Student: What is the target?

Tutor: A putative OmpA/MotB protein from Betaproteobacteria, possibly just one domain of it.

Student: Here is the target sequence: MEPAPAPAPAPAPAPAPAPVPAPVPVSEKVTYSADAFFQFNKAVLQPAGKQSLDDLADKIKAVNLETVISTGYTDSFGSVAYNQKLSLRRAEAVKAYLVSKGIPADKIYIEGKGKTDFRVDPKSCKGTFKKQIECQAPNRRAVVEIVGSRTVTK

And the starting design, a 67-residue minibinder: QSPREDEAEQLASIRSMERYFRQELRGASSGAAIAEIISIYAEPLADFREELAEIRRKIAEEERRRQ

This is the structural model for those sequences.
Amino acid sequence: MEPAPAPAPAPAPAPAPAPVPAPVPVSEKVTYSADAFFQFNKAVLQPAGKQSLDDLADKIKAVNLETVISTGYTDSFGSVAYNQKLSLRRAEAVKAYLVSKGIPADKIYIEGKGKTDFRVDPKSCKGTFKKQIECQAPNRRAVVEIVGSRTVTK
Amino acid sequence: QSPREDEAEQLASIRSMERYFRQELRGASSGAAIAEIISIYAEPLADFREELAEIRRKIAEEERRRQ
Repeated sequence: MEPAPAPAPAPAPAPAPAPVPAPVPVSEKVTYSADAFFQFNKAVLQPAGKQSLDDLADKIKAVNLETVISTGYTDSFGSVAYNQKLSLRRAEAVKAYLVSKGIPADKIYIEGKGKTDFRVDPKSCKGTFKKQIECQAPNRRAVVEIVGSRTVTK
Repeated sequence: QSPREDEAEQLASIRSMERYFRQELRGASSGAAIAEIISIYAEPLADFREELAEIRRKIAEEERRRQ
């Protein structure tokens, strides 16, 4: 009588799961933005705009600042050339204020975009000139963008 | 945009603002209402007219260079 065949070997155990890598520090890009609004035909910062910029300056101190971009805008009244100049003056007013709060001037870039990127469509503004000025208030602004980095542990 | 296009837009803005100013003055019923209307329009009109004069100087200078 021939002996019975040997049983098949047991399957190999499943490989152990790979170890979880230890957390490492990484540098993450951080961006912030704030708006400062202006009265009609003016480039003078208002108290609310100064408060927004003070809050932004505090956030800048918490990061490794790379750049600040101050971009001015206008409502629809006037020529492109006029509003290019006005929007640049608005961006400059923001830069001057941030410098006074200790932000390095050489990291602040300004631009004026005039009567572009409207937040309120000027064609939707009706009524008296005073009402049209009030209606376009959201267009009269400077937008401040902060780019920096901070280290986080994952 | 060209200086001629800037001139046309600036002039149109001035004309529009003058039309509104005249219309609001015609509807005003008191000296206080008139003073308020003047305070809204006077400085912007002066600024827009100054810009128009600057645009026109630029056009005249450009035309002299072509000759």

Where does it sit?

Tutor: Its two helices lie against the target's Phe40 to Lys42, Phe77 to Lys85, Lys115, and the region around Phe129. Nothing here is assayed; the structures and all effects on binding are model predictions.

Student: The first round is M17A. In the binder's first helix, Met17 packs against the target's Phe129. How does binding shift, if at all?

Tutor: It is predicted to shift downward. Ala17 makes no steady contact, probably because a methyl group cannot reach the ring as methionine does. The starting design remains the running best.

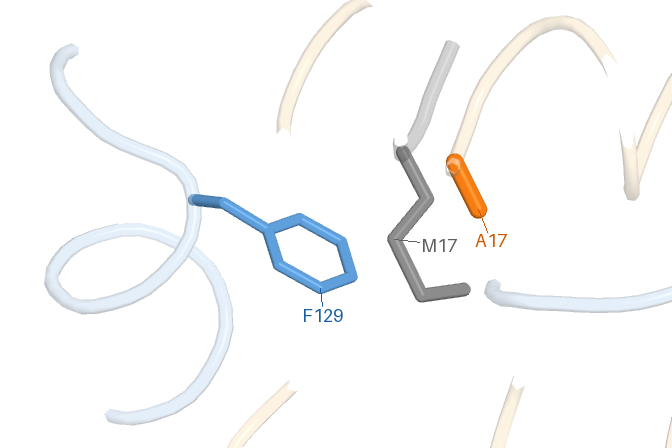
M17A near the target's Phe129, with the old side chain gray, the new one orange and target residues blue. Each close-up shows one of several predicted models, with close polar atoms joined by dashes; the discussion ignores those that don't recur across predictions.

Student: Next is Q1I, at the binder's tip, where Gln1 rests on the target's Val80. Keep or toss?

Tutor: Toss; predicted binding worsens. Ile1 loses that contact, and the binder's Asp6 and Ser13 lose hydrogen bonds to the target backbone. Perhaps the branched side chain unsettles this end.

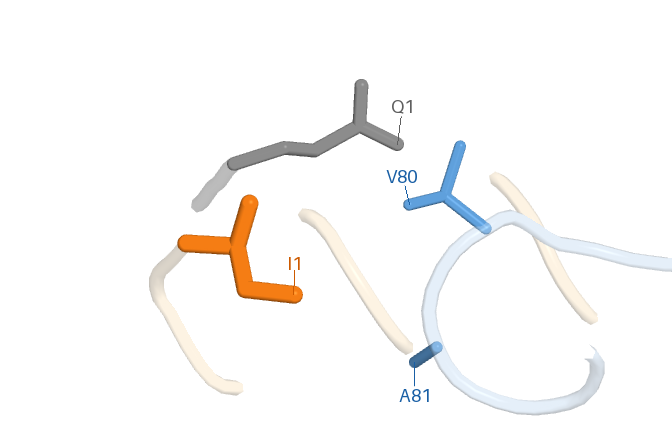
Q1I with the target's Val80 and Ala81.

Student: In the first helix, Glu9 touches the target's Ser79, hydrogen-bonds to its Val80 backbone and forms a salt bridge with its Lys115. True or false: E9M strengthens binding.

Tutor: False; predicted binding gets much weaker, with no reliable placement of the binder. Methionine has similar length but no carboxylate, which this polar spot seems to need.

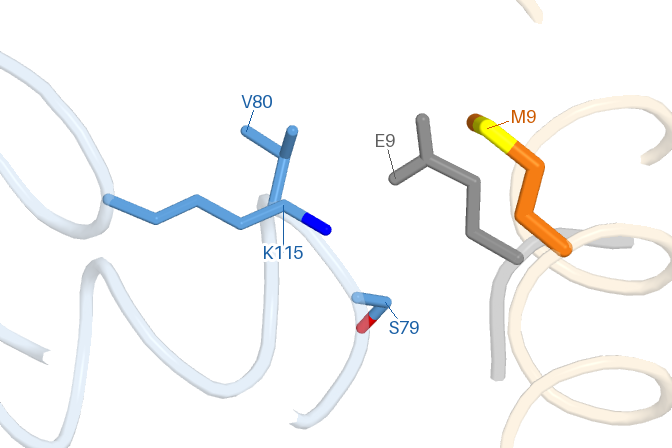
E9M laid onto the earlier pose, with the target's Ser79, Val80 and Lys115.

Student: Now D6N with F21Y, both in the first helix. Asp6 touches the target's Ala81 and hydrogen-bonds to its backbone; Phe21 has no steady contact. Is this binder worse than the running best?

Tutor: No, it is predicted to bind better, and both edits carry forward. Asn6 still touches Ala81 without the hydrogen bond, and Tyr21 stays off the target. The binder's Ile40 gains contact with the target's Lys130, while its Ser13 loses a hydrogen bond. These changes don't clearly explain the gain, and neither edit can be credited alone.

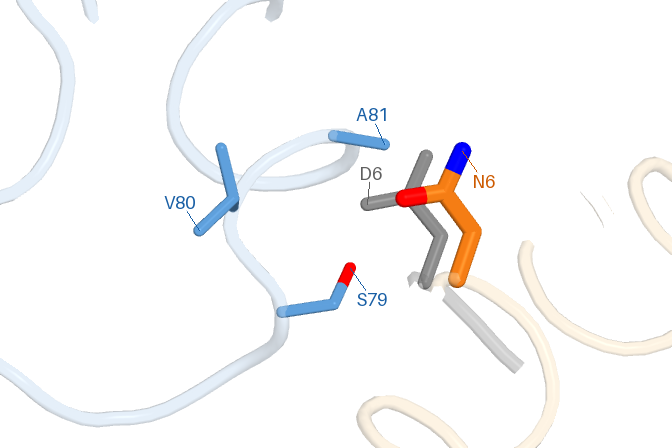
D6N with the target's Ser79, Val80 and Ala81.

Student: This round pairs E9M with E24R. The binder's Glu9 sits against the target's Ser79 and Val80, and its Glu24 hydrogen-bonds to the target's Phe129 backbone. How well does it bind afterward?

Tutor: Probably far less well; the model finds no dependable arrangement. E9M was damaging alone, so this says little about Arg24.

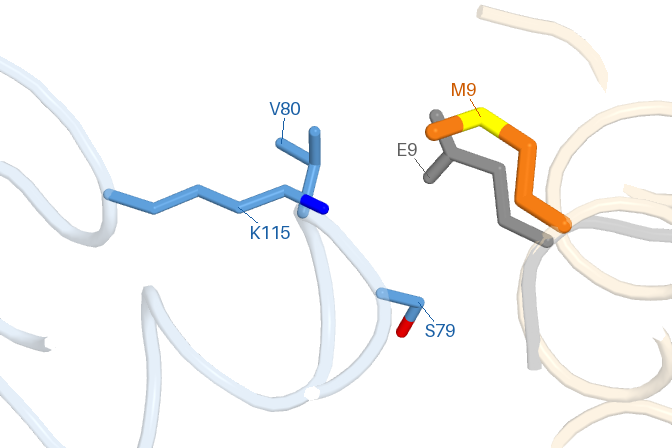
E9M laid onto the earlier pose, with the target's Ser79, Val80 and Lys115.

Student: Take Y20V with E43H. The binder's Tyr20 packs against the target's Phe129 and hydrogen-bonds to Gln132. Glu43, in the second helix, pairs with the target's Lys42. Which way does binding shift?

Tutor: Sharply downward, in the prediction. Val20 still touches Phe129 but has no hydroxyl for Gln132, and His43, usually neutral, loses the salt bridge. The binder's Glu36 and Ile40 also let go of the target's Lys130. The lost polar contacts may be responsible, though the edits cannot be separated.

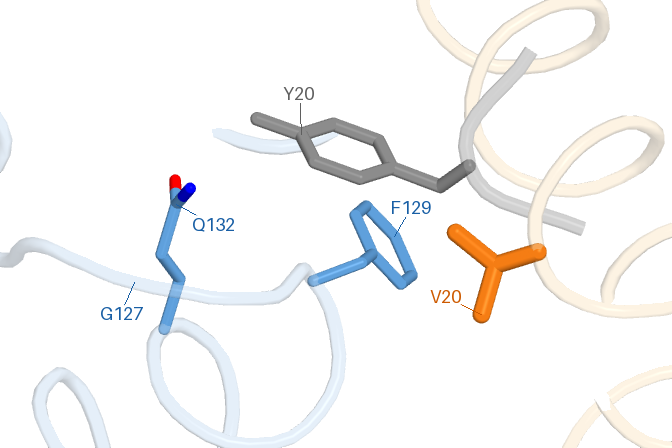
Y20V with the target's Gly127, Phe129 and Gln132.

Student: Next come Q10T and I40P. The binder's Gln10 hydrogen-bonds to the side chain and backbone of the target's Ser79, and its Ile40 lies against the target's Phe129 and Lys130. Keep or toss?

Tutor: Toss; computed binding worsens. Thr10 only grazes Ser79, and Pro40 has no steady contact. Threonine is probably too short, and proline may bend the second helix; either could be the cause.

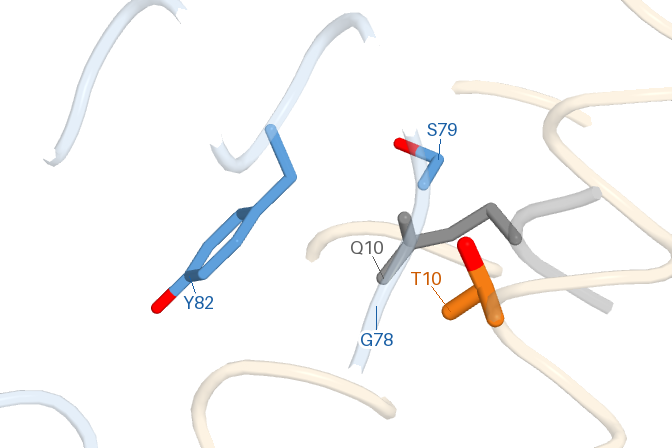
Q10T with the target's Gly78, Ser79 and Tyr82.

Student: Phe48, in the second helix, nestles against the target's Phe77, Gly78 and Tyr82. True or false: F48I strengthens binding.

Tutor: False; predicted binding is far weaker, and the binder's position becomes uncertain. Isoleucine is hydrophobic too, which suggests this aromatic patch needs a broad, flat ring.

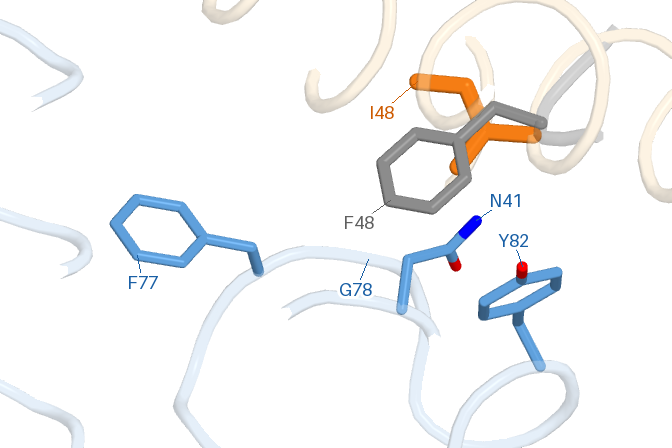
F48I laid onto the earlier pose, with the target's Asn41, Phe77, Gly78 and Tyr82.

Student: Its neighbor Asp47 hydrogen-bonds to the target's Asn41 and touches Tyr82. Is the binder worse after D47Y?

Tutor: Yes, it is predicted to bind much worse, without a trustworthy pose. Tyrosine may be too bulky for a place where a short carboxylate meets Asn41.

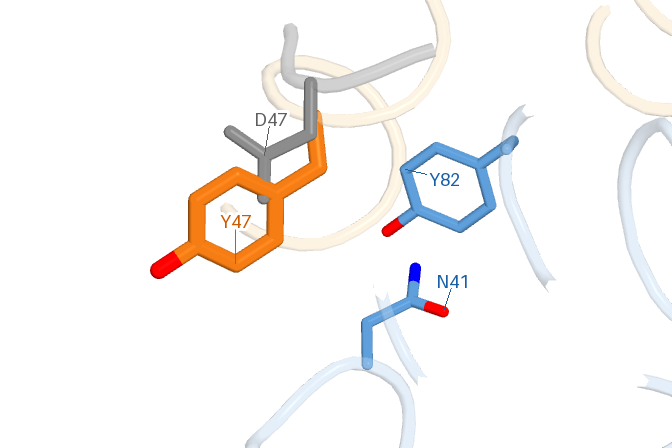
D47Y with the target's Asn41 and Tyr82.

Student: Ser16, in the first helix, has no steady target contact. How well does the binder do after S16I?

Tutor: It is expected to bind better, so S16I joins the running best. Ile16 stays off the target too. The binder's Asn6 gains contact with the target's Ser79 and hydrogen bonds to the Val80 and Ala81 backbone, while its Tyr20 loses the bond to the target's Gln132. Isoleucine may steady the helix, but the contacts don't establish why it helps.

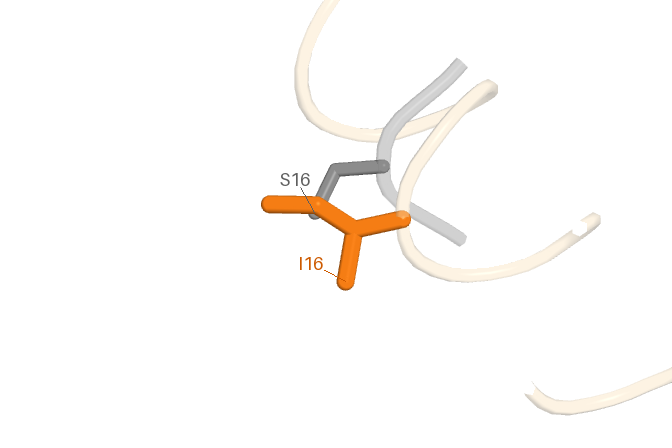
S16I, with no target residue close enough to draw.

Student: Now Y20R with F48S. The binder's Tyr20 currently hydrogen-bonds to the target's Gly127 backbone and lies against Thr128 and Phe129. Its Phe48 meets the target's Phe77, Gly78 and Tyr82. How does binding shift?

Tutor: The prediction drops steeply, and no convincing pose emerges. Losing the ring at position 48 could suffice, as F48I suggests, so Arg20's share is unknown.

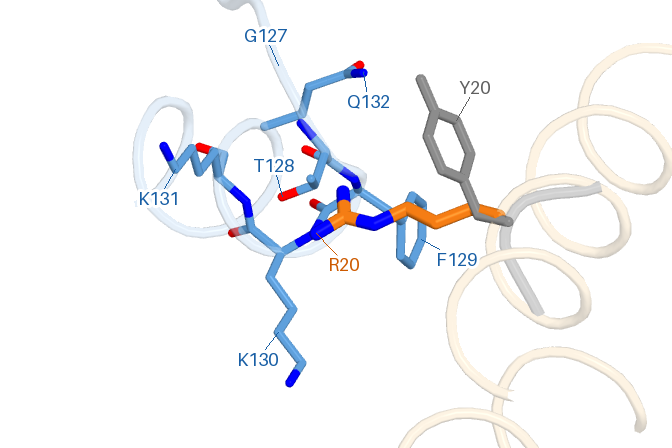
Y20R laid onto the earlier pose, with the target's Gly127 through Gln132.

Student: The binder's Ser13 hydrogen-bonds to the target's Gly78 backbone. S13G: keep or toss?

Tutor: Toss; modelled binding is far worse, and the placement is unreliable. Glycine removes the hydroxyl and tends to loosen helices. An earlier design improved despite losing this bond, so flexibility may contribute.

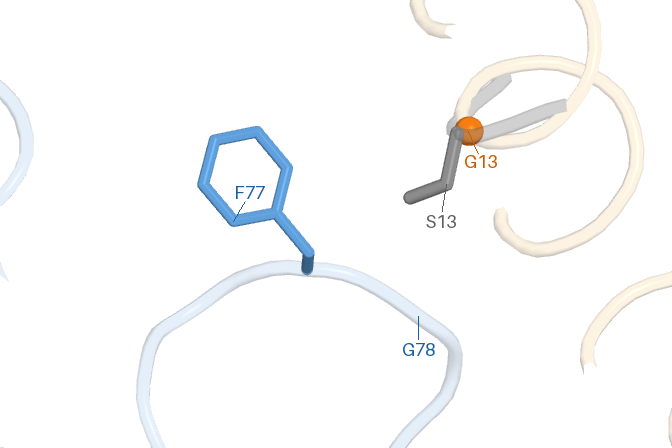
S13G laid onto the earlier pose, with the target's Phe77 and Gly78.

Student: The binder's Pro3 has no steady contact, while its Met17 now reaches the target's Phe40 as well as Phe129. True or false: P3L with M17A strengthens binding.

Tutor: False; predicted binding gets much weaker, with no clear docking position. Shortening Met17 likely leaves a gap beside those rings, though P3L may add to the loss.

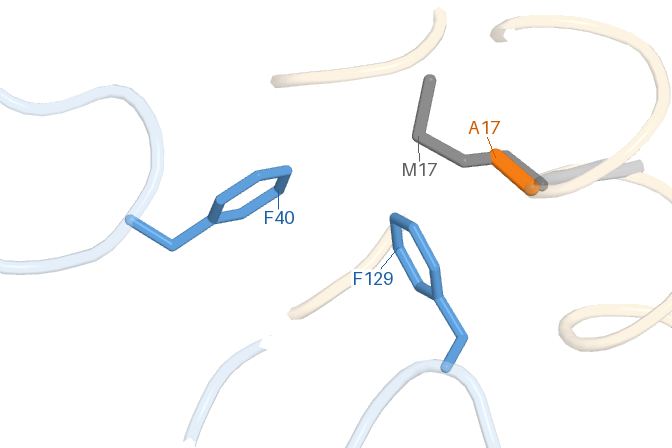
M17A with the target's Phe40 and Phe129.

Student: This round combines S13T and E50A. The binder's Ser13 bonds to the target's Gly78, and its Glu50, in the second helix, has no steady contact. Is the result worse than the running best?

Tutor: No, it is predicted to bind about the same, so neither edit is adopted. Thr13 keeps the hydrogen bond and packs against the target's Phe77 and Gly78, while Ala50 stays off the target. Threonine's hydroxyl apparently stands in for serine's.

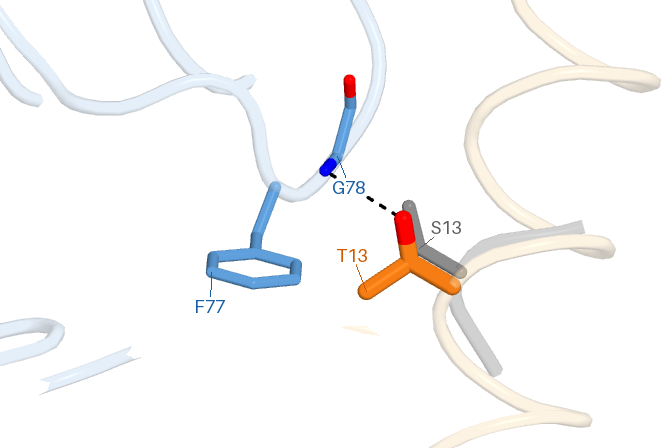
S13T with the target's Phe77 and Gly78.

Student: What about S13T with M17A, changing the binder's contact with the target's Gly78 and its packing against Phe40 and Phe129? How well does that bind?

Tutor: Probably less well than the running best. Thr13 makes the same contacts as last round, but Ala17 touches only Phe129, and the binder's Phe48 slips off the target's Phe77 and Gly78. M17A is the likely cause, since it also hurt alone.

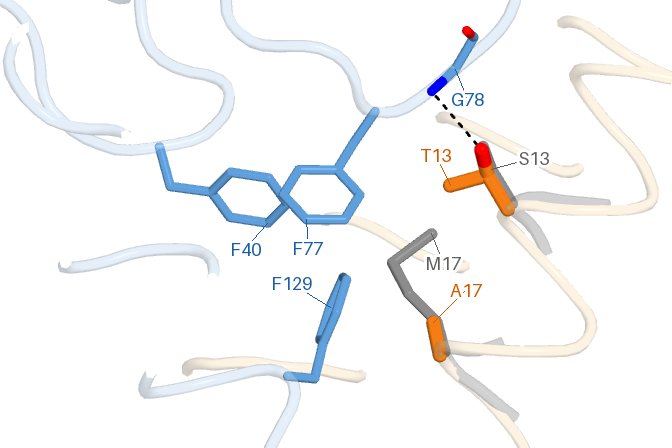
S13T and M17A with the target's Phe40, Phe77, Gly78 and Phe129.

Student: Now P3L with S13T, from the binder's non-contacting Pro3 and the Ser13 that bonds to the target's Gly78. Does binding shift?

Tutor: Not appreciably, in the prediction. Leu3 has no steady contact, and Thr13 again meets the target's Phe77 and Gly78. Position 3 seems tolerant here, which points further toward Ala17 in the earlier pairing.

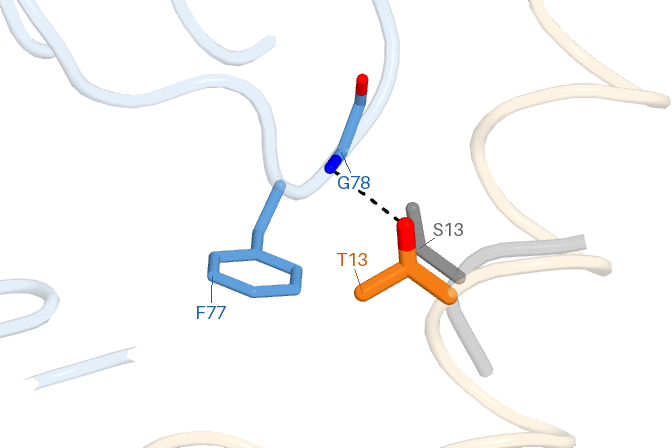
S13T with the target's Phe77 and Gly78.

Student: And S13T alone, replacing that same binder serine beside the target's Gly78: keep or toss?

Tutor: Either; predicted binding is essentially unaffected, and the running best keeps serine. Thr13 holds the hydrogen bond and adds packing, and the binder's Phe48 also reaches the target's Phe40. Extra contacts need not bring a predicted gain.

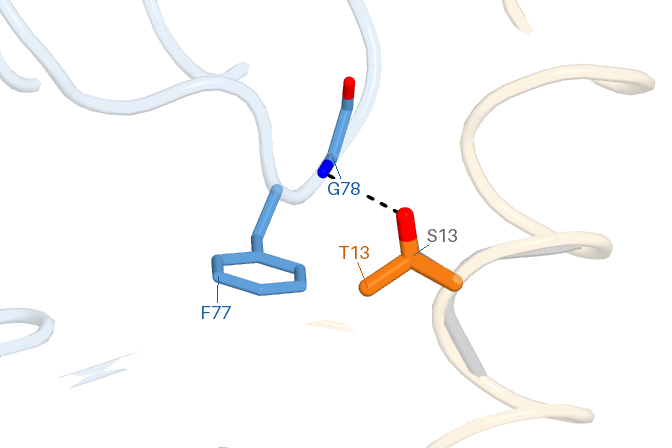
S13T with the target's Phe77 and Gly78.

Student: Which design is best overall?

Tutor: The one carrying D6N, F21Y and S16I. It is predicted to bind far better than the start, with a confidently modelled interface: QSPRENEAEQLASIRIMERYYRQELRGASSGAAIAEIISIYAEPLADFREELAEIRRKIAEEERRRQ

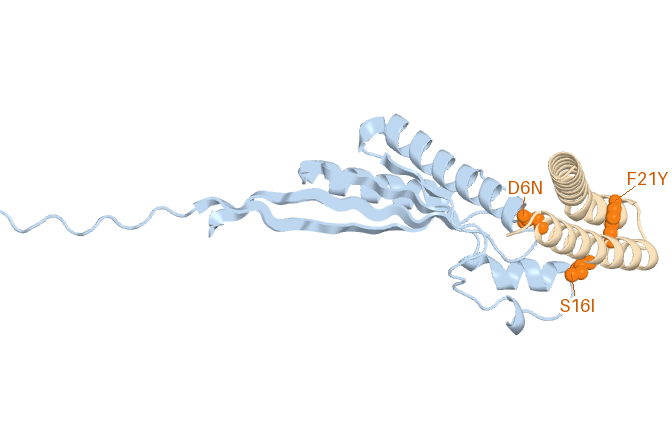
The final complex, with the target pale blue, the binder pale orange and side chains differing from the start as orange spheres.

Student: So what does this target want from a binder?

Tutor: The predictions favor covering its aromatic residues: the binder's Phe48 against the target's Phe77, Gly78 and Tyr82, and the long, hydrophobic Met17 against Phe40 and Phe129. They also favor precise polar partners: the binder's Glu9 for the target's Val80 backbone and Lys115, Asp47 for Asn41, and serine or threonine at position 13 for Gly78. Gln1 is preferred to isoleucine at the binder's tip.

The case for the binder's Gln10, Tyr20, Ile40 and Glu43 is less certain, since they changed only in pairs. Its Glu36, Glu51 and Glu54 pair with target lysines but are never edited. Asn6 with Tyr21, and Ile16, are favored, although positions 16 and 21 make no steady target contact.

The predictions argue against shrinking the binder's side chains at 17 and 48, removing the carboxylate at 9, placing a bulky ring at 47, or putting glycine at 13.